# Substitutions in a nanobody against a four-helix bundle protein

The target was a four-helix bundle protein from an Elusimicrobiota bacterium, possibly a single domain of it: MRHEDLEIWKKGYVFALSIYKVTNGFPREETYGLTSQLRRAALSIPLNIAEGSVRSSTKDFLHFLNIAEGSLAESYTLIKMACDLGYLSAEKREDLLNQVRVLHHMLNAFEASIRRKSKL

The starting binder was a 118-residue nanobody (VHH): QVQLQESGGGLVQAGGSLRLSCAASGTISSFDFVGWYRQAPGKERELVAGIESDGRTNYADSVKSRFTISRDNAKNTVYLQMNSLKPEDTAVYYCAAFDFFSSRGSYWGQGTQVTVSS

A model of the two together, with the target as the first chain:
Amino acid sequence: MRHEDLEIWKKGYVFALSIYKVTNGFPREETYGLTSQLRRAALSIPLNIAEGSVRSSTKDFLHFLNIAEGSLAESYTLIKMACDLGYLSAEKREDLLNQVRVLHHMLNAFEASIRRKSKL
Amino acid sequence: QVQLQESGGGLVQAGGSLRLSCAASGTISSFDFVGWYRQAPGKERELVAGIESDGRTNYADSVKSRFTISRDNAKNTVYLQMNSLKPEDTAVYYCAAFDFFSSRGSYWGQGTQVTVSS
């Protein structure tokens, strides 16, 4: 299955773009700090979904999906921190965290589905 | 494993009130976030109101001042008090709980229908 046909990839891609957009407004002092860390975590999500989707084994696919899950958790924490530091409005915080929650749910459901099909 | 059960939906006239309940089989206060989402036919599921582990509450602009989320830790239940209901509030309402620090991060209920007649 091509990763572009996966809802988890599409949502992950949109989330990463949202992070790049909002971090453009972060202080210059954060260029190699919070901005860099949050962008890296967000990018890792669609990239690992795509990498896993071209692997021949379900076990390898699940491994990359687990990496994407870890990056979601990292993004969740960094978004909260960005708001607490005053870099992100409460409204933007709520929107981004909701995207993370929905995507996390979708990832878990997808993982369960492919485990079931592969008898893992 | 946690299960969530929504109740309190039904048919109500515009301007009326309903109270939704989300009962959890586990400790509800241990989740990072518990929220009420809604989905009207042909639309995407949207966050309506949420409560974080530290008590911070969040509301969609369309429901601010009309809806109130609360949590009763003794009953493992999260409530959504819905006042001044409008036909636009008609949807299936879902309870969801999220915990990014455990291996099985999110749970969703089956939903309860809310119908607001004009």

The site lay on the target's helices, where Ala73, Tyr76 and Val100 offered nonpolar surface near the more polar Arg93, Arg101, His104, His105 and Asn108. Numbering is sequential along each chain and follows no antibody scheme. All structures and binding effects described here were predicted, and none was measured. Each variant was made from, and compared with, the best design so far, called the reference.

Variant 1. The CDR2 substitution p.Tyr59Arg left computed binding about the same. Neither tyrosine nor arginine made steady contact with the target, which probably explains why the added charge mattered so little. The starting design remained the reference.

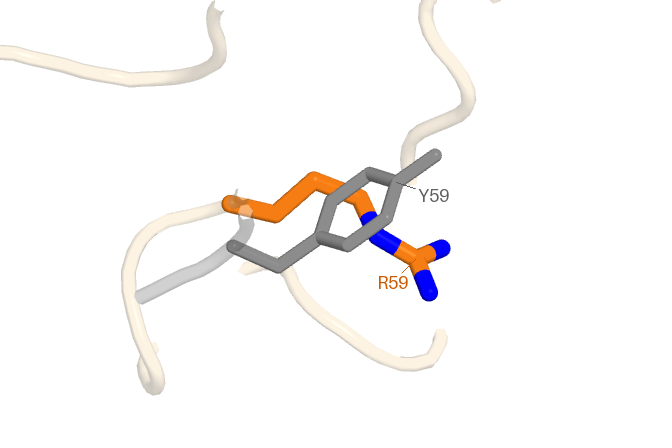
Binder p.Tyr59Arg, with the old side chain gray and the new one orange; target residues, blue in the close-ups, are too distant to appear here. Each close-up shows one of several predicted models, with close polar atoms joined by dashes; the discussion ignores those that don't recur across predictions.

Variant 2. Also in CDR2, p.Arg56Ser was expected to hurt. The arginine had packed against target Arg93 despite their like charges, whereas serine made no lasting contact. Binder Glu52 traded its salt bridge with target Arg93 for one with Arg101 and a hydrogen bond to Tyr76, and binder Phe100 lost touch with target Val100. The long side chain's packing may therefore have outweighed the repulsion. Arg56 stayed.

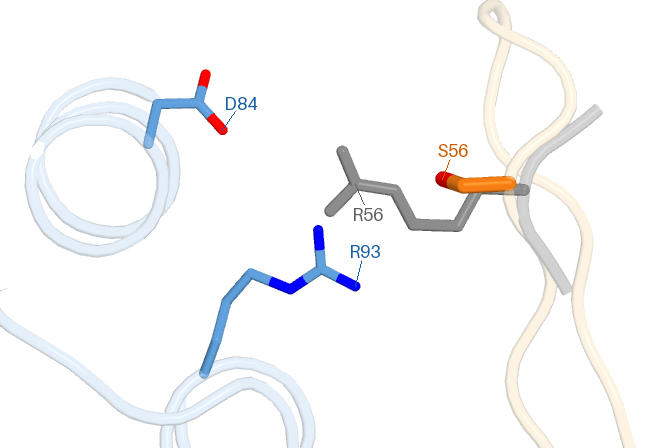
Binder p.Arg56Ser with target Asp84 and Arg93.

Variant 3. With p.Phe100Asn in CDR3, computed binding went down sharply. The phenylalanine had rested against target Ala73, Tyr76, Val100 and His104, and without it the complex could not be modelled reliably. A small polar amide is likely a poor partner for this largely nonpolar patch. The substitution was discarded.

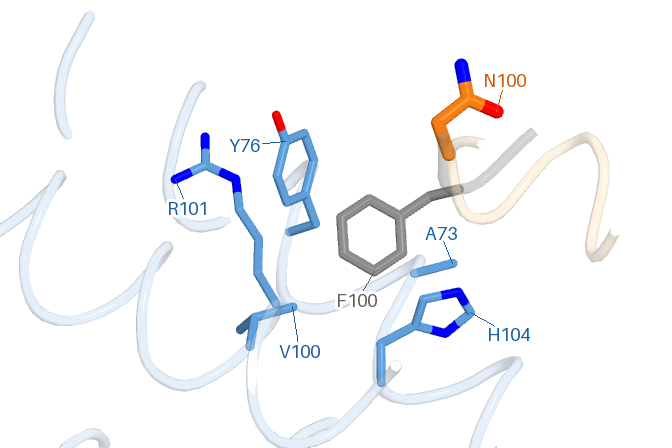
Binder p.Phe100Asn with target Ala73, Tyr76, Val100, Arg101 and His104.

Variant 4. The CDR3 pair p.Phe100Leu and p.Arg104Gly was expected to enhance affinity. Leucine kept the packing against target Ala73, Tyr76 and His104, though not Val100. The binder's arginine had only grazed target Asn108, and glycine had no steady partner. Shedding a bulky, little-used charge while keeping the patch covered may have helped, but neither substitution was tested alone. This variant became the reference.

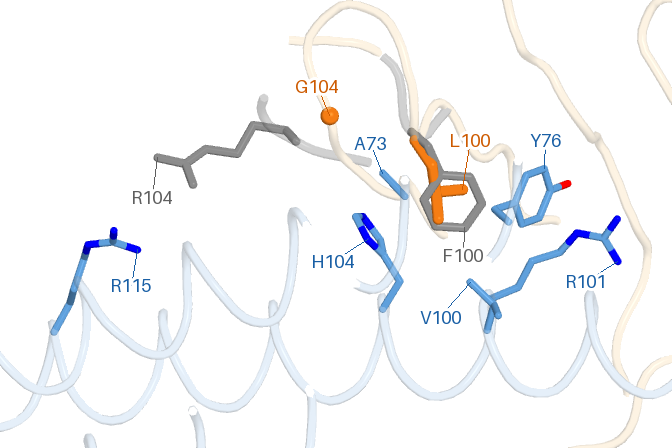
Binder p.Phe100Leu and p.Arg104Gly with target Ala73, Tyr76, Val100, Arg101, His104 and Arg115.

Variant 5. Combining p.Asp32Glu and p.Phe33Met in CDR1 with p.Gly105Gln in CDR3 was expected to give a much weaker binder. Binder Phe33 had lain against target Arg101, while Asp32 had brushed target Tyr76 and Gly105 had skimmed target His104 and Asn108. No dependable binding arrangement emerged. Losing an aromatic face beside arginine is one possible cause, and crowding by the two enlarged residues is another. None was retained.

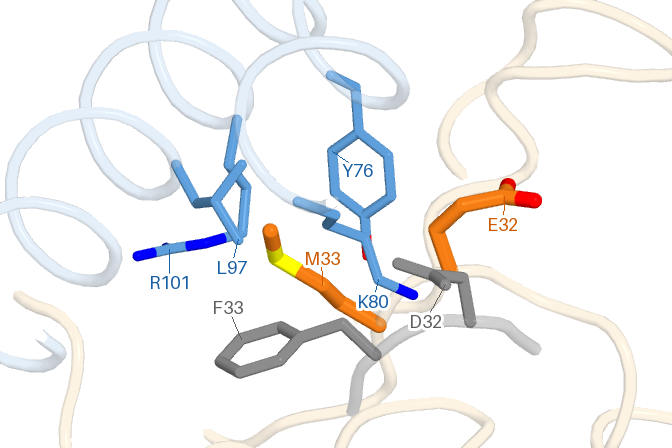
Binder p.Phe33Met and p.Asp32Glu with target Tyr76, Lys80, Leu97 and Arg101.

Variant 6. Together, p.Leu100Ile, p.Gly105Thr and p.Ser106Pro in CDR3 were expected to reduce affinity. Isoleucine exchanged target Ala73 for Val100, keeping Tyr76 and His104. Threonine packed against target Asn108, and proline against His104 and His105, but the serine's hydrogen bond to Asn108 disappeared. The new packing may not have repaid that loss or the stiffening of the loop. Variant 4 remained the reference.

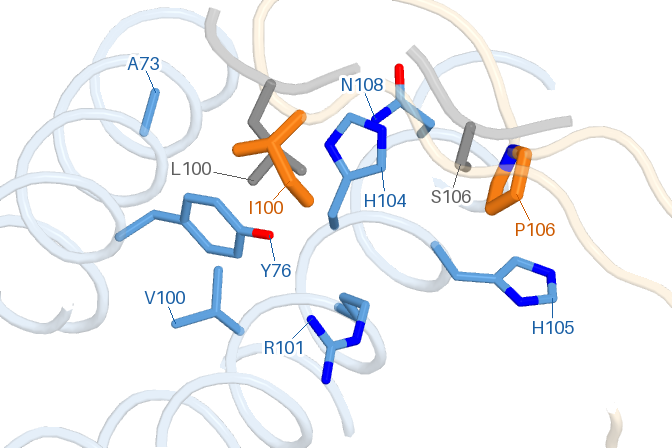
Binder p.Leu100Ile and p.Ser106Pro with target Ala73, Tyr76, Val100, Arg101, His104, His105 and Asn108.

Variant 7. On its own, p.Leu100Pro was expected to help. Of leucine's target partners, Ala73, Tyr76 and His104, proline kept only Tyr76. However, binder Phe98, also in CDR3, gained packing against target Tyr76 and His104. The compact, rigid proline may have shaped the loop so that this nearby ring could share the patch. The variant became the reference.

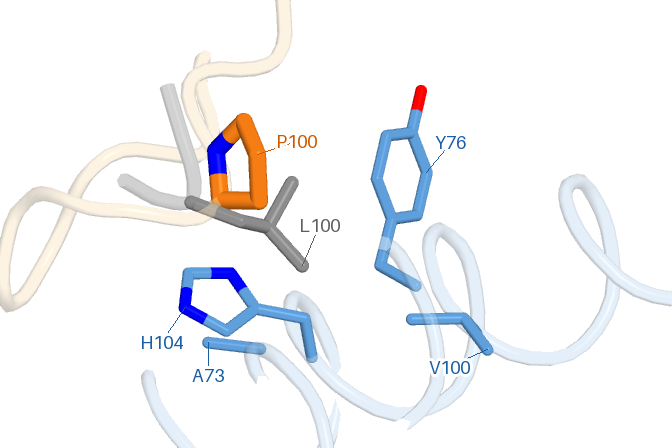
Binder p.Leu100Pro with target Ala73, Tyr76, Val100 and His104.

Variant 8. Computed binding went down steeply with p.Val34Leu in CDR1 plus p.Phe98Asn and p.Phe101Ser in CDR3, and the binder's placement became uncertain. Binder Phe98 had contacted target Tyr76, Arg101 and His104, and binder Phe101 had covered target Ala73. Removing both rings with only proline at position 100 may have left too little nonpolar contact. Val34 had no steady target contact, but enlarging it could have disturbed the nanobody itself. The set was dropped.

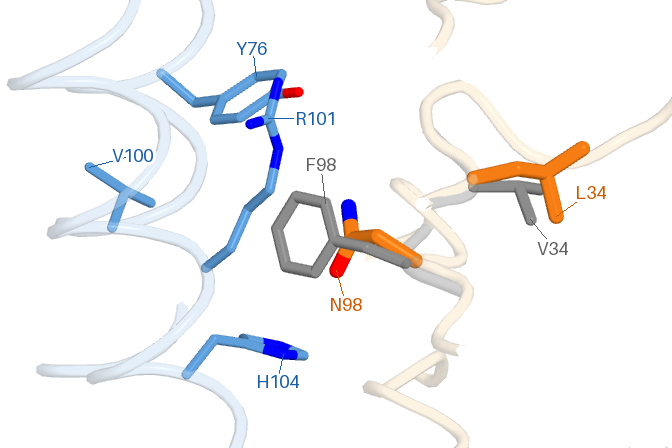
Binder p.Phe98Asn and p.Val34Leu laid onto the reference pose, with target Tyr76, Val100, Arg101 and His104.

Variant 9. Pairing p.Arg56Ile in CDR2 with p.Ser106Ala in CDR3 was expected to hurt considerably. Isoleucine lost the packing against target Arg93, as serine had in variant 2. Binder Ser106 had hydrogen-bonded to target His104 and packed against His105; alanine instead packed against His104 and made a backbone hydrogen bond to Asn108. Framework Glu44 gained a salt bridge with target Lys11, apparently too little to offset the missing arginine and hydroxyl. Neither substitution was kept.

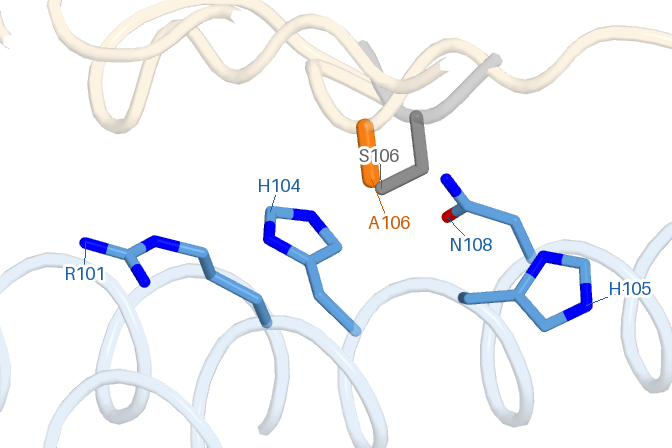
Binder p.Ser106Ala with target Arg101, His104, His105 and Asn108.

Variant 10. A much weaker binder was expected from p.Asp32Gly and p.Phe33Leu in CDR1 with p.Ser106Thr in CDR3. In the reference, binder Asp32 packed against and hydrogen-bonded to target Tyr76 and formed a salt bridge with Lys80. Binder Phe33 met target Arg101, and Ser106 engaged target His104 and His105. The variant had no trustworthy docked structure, so the loss could not be traced to one position. Variant 7 remained the reference.

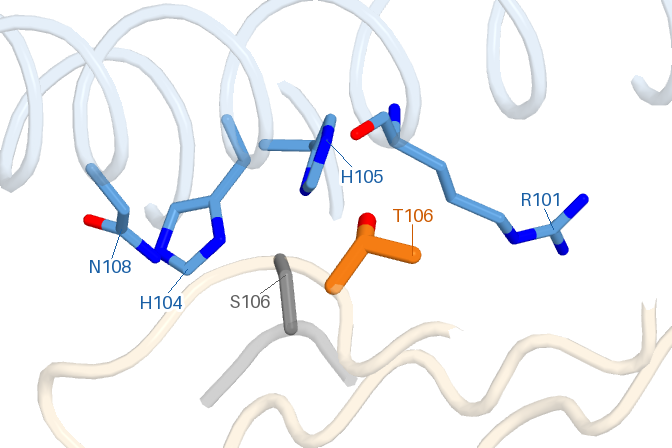
Binder p.Ser106Thr laid onto the reference pose, with target Arg101, His104, His105 and Asn108.

Variant 11. The CDR3 substitution p.Ser103Arg was expected to leave affinity essentially unchanged. Like serine, arginine made only glancing contact with target Glu69, although binder Pro100 picked up packing against target Ala73. Opposite charges in the same neighborhood did not produce a salt bridge here. Ser103 was retained.

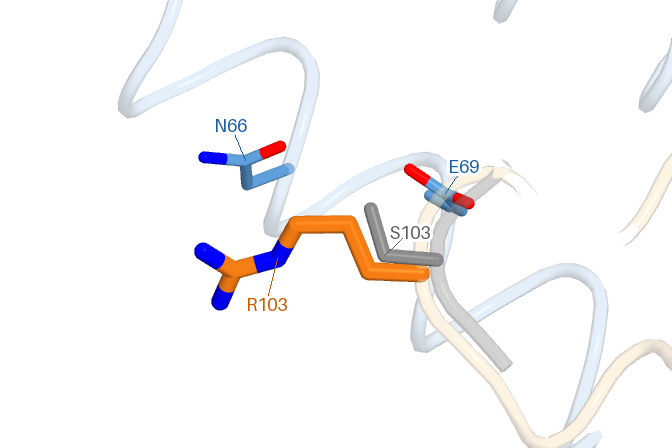
Binder p.Ser103Arg with target Asn66 and Glu69.

Variant 12. With p.Phe98Leu and p.Pro100Leu in CDR3, computed binding held roughly level. Binder Leu98 kept target Arg101 and His104 and exchanged Tyr76 for His105, while Leu100 reached target Ala73 and His104 as well as Tyr76. Binder Glu52 gained a salt bridge with target Arg101, and Ser106 added contacts with target His105 and Asn108. However, binder Asp32 lost its hold on target Tyr76 and Lys80. Gains and losses seemingly cancelled, and the reference stood.

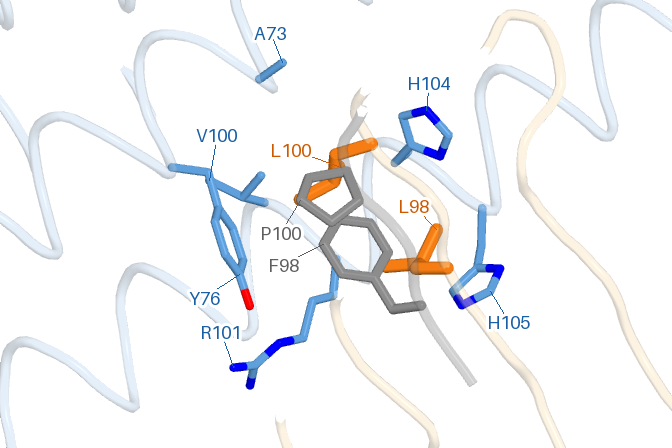
Binder p.Phe98Leu and p.Pro100Leu with target Ala73, Tyr76, Val100, Arg101, His104 and His105.

Variant 13. The CDR3 combination p.Phe98Asn, p.Pro100Phe and p.Phe101Ser was expected to give a stronger binder. Binder Phe100 covered target Ala73, Tyr76, Val100 and His104, while Ser101 gave up its predecessor's contact with Ala73. Binder Asn98 left target Tyr76, hydrogen-bonded to His104, His105 and the backbone of Arg101, and packed against Arg101 and His105. Binder Glu52 gained a salt bridge with target Arg101, and Ser106 gained hydrogen bonds to target His105 and Asn108. Binder Asp32 lost its polar links to target Tyr76 and Lys80, and framework Tyr37 lost its hydrogen bond to the target's Asn98.

Variant 8 had carried the same asparagine and serine, but with Pro100 and Leu34. The contrast suggests that a large ring at binder position 100 freed position 98 for polar work, although the difference at position 34 could also have mattered. Variant 13 became the reference.

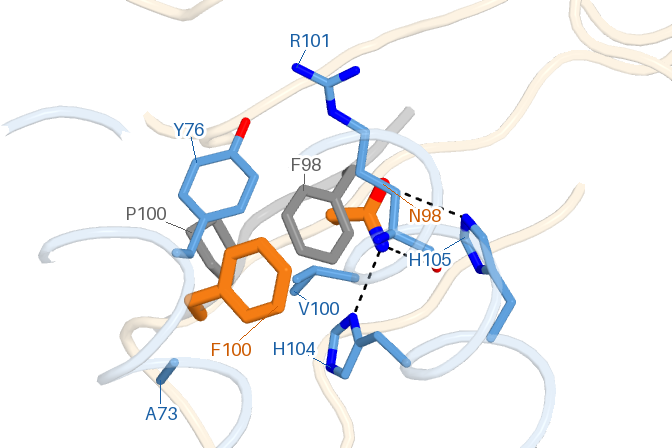
Binder p.Phe98Asn and p.Pro100Phe with target Ala73, Tyr76, Val100, Arg101, His104 and His105.

Variant 14. Introducing p.Phe33Ile in CDR1 and p.Ser102Glu in CDR3 was expected to reduce affinity greatly, and no convincing complex was predicted. Isoleucine could not offer the flat ring that had lain against target Arg101. The serine had been at the fringe of target Glu69, where glutamate might be repelled. Either could have been responsible, and both were discarded.

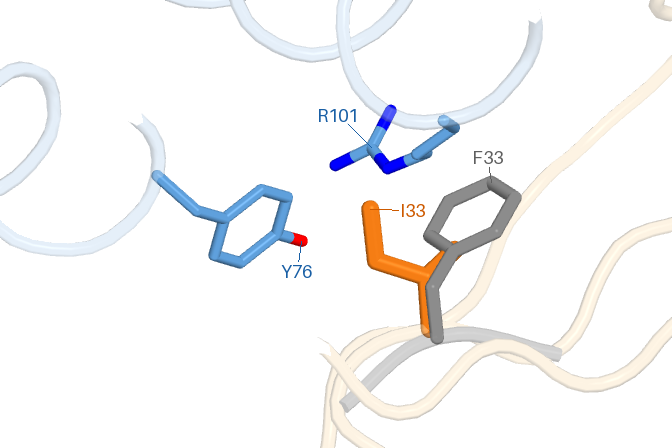
Binder p.Phe33Ile laid onto the reference pose, with target Tyr76 and Arg101.

Variant 15. Computed binding went down markedly with p.Tyr107Leu in CDR3, leaving the binding mode unresolved. The tyrosine had made only marginal contact with target His105, so direct contacts do not explain the result. Its ring may have supported the loop's shape. Tyr107 stayed.

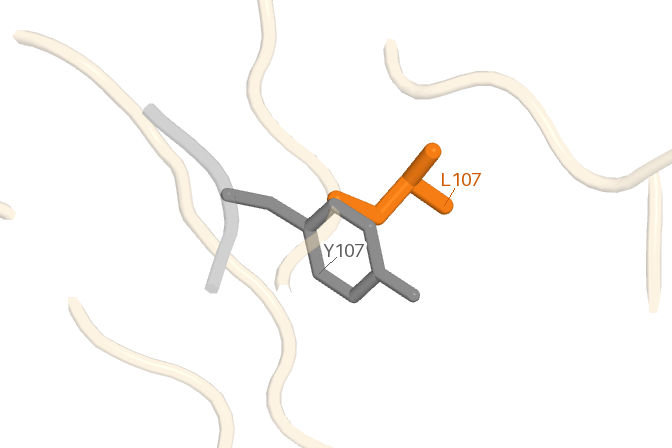
Binder p.Tyr107Leu, with no target residue near enough to draw.

Variant 16. Together, p.Glu52Gly in CDR2 and p.Phe100Pro in CDR3 were expected to hurt badly, and the binder could not be placed with certainty. Glu52 had formed salt bridges with target Arg93 and Arg101, despite lying near Glu94, and Phe100 had covered the nonpolar patch. Proline had been favorable in variant 7, but binder Phe98 was then present to share the packing. Both losses plausibly contributed, and the reference was unchanged.

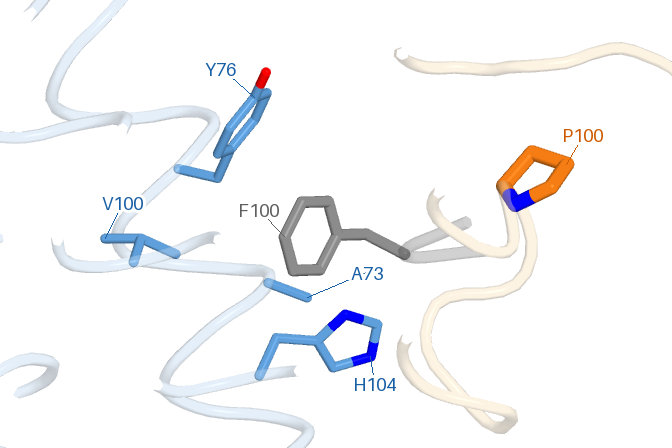
Binder p.Phe100Pro laid onto the reference pose, with target Ala73, Tyr76, Val100 and His104.

Variant 13 was the best design overall, expected to be a far stronger binder than the start, with a confidently predicted interface. It carried p.Phe98Asn, p.Phe101Ser and p.Arg104Gly, with position 100 back at phenylalanine.

Its sequence was: QVQLQESGGGLVQAGGSLRLSCAASGTISSFDFVGWYRQAPGKERELVAGIESDGRTNYADSVKSRFTISRDNAKNTVYLQMNSLKPEDTAVYYCAANDFSSSGGSYWGQGTQVTVSS

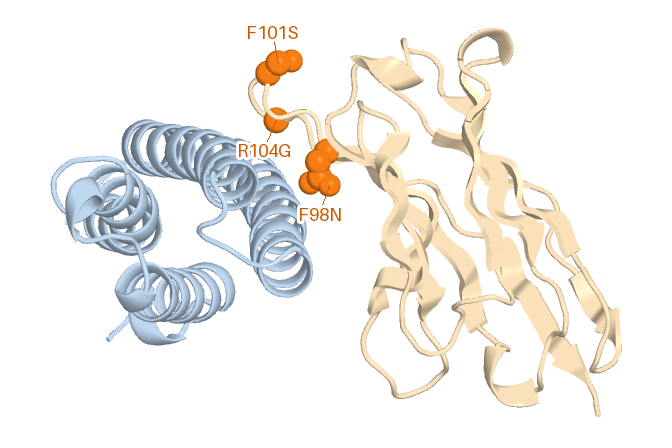
The whole final complex, with the target pale blue, the binder pale orange and side chains that differ from the start as orange spheres.

Against this target, the predictions favored nonpolar cover for its Ala73, Tyr76, Val100 and His104, supplied by binder Phe100 or partly by Pro100 assisted by Phe98. With Phe100 present, they favored binder Asn98 hydrogen-bonding to target Arg101, His104 and His105. Small CDR3 residues completed that surface: binder Ser103, Gly104 and Gly105 hydrogen-bonded to target Asn66, Glu69 and Asn108, respectively, while Ser106 and framework Trp108 engaged target His105.

Around the target's arginines, the predictions favored keeping aromatic Phe33 against Arg101, acidic Glu52 bridging Arg93 and Arg101, and long Arg56 against Arg93, though Phe33 and Glu52 were only ever changed alongside other residues. They argued against a small polar residue at binder position 100, stripping the rings from 98 and 101 without one at 100, shortening Arg56 to avoid a like charge, and replacing Tyr107 merely because it made little contact.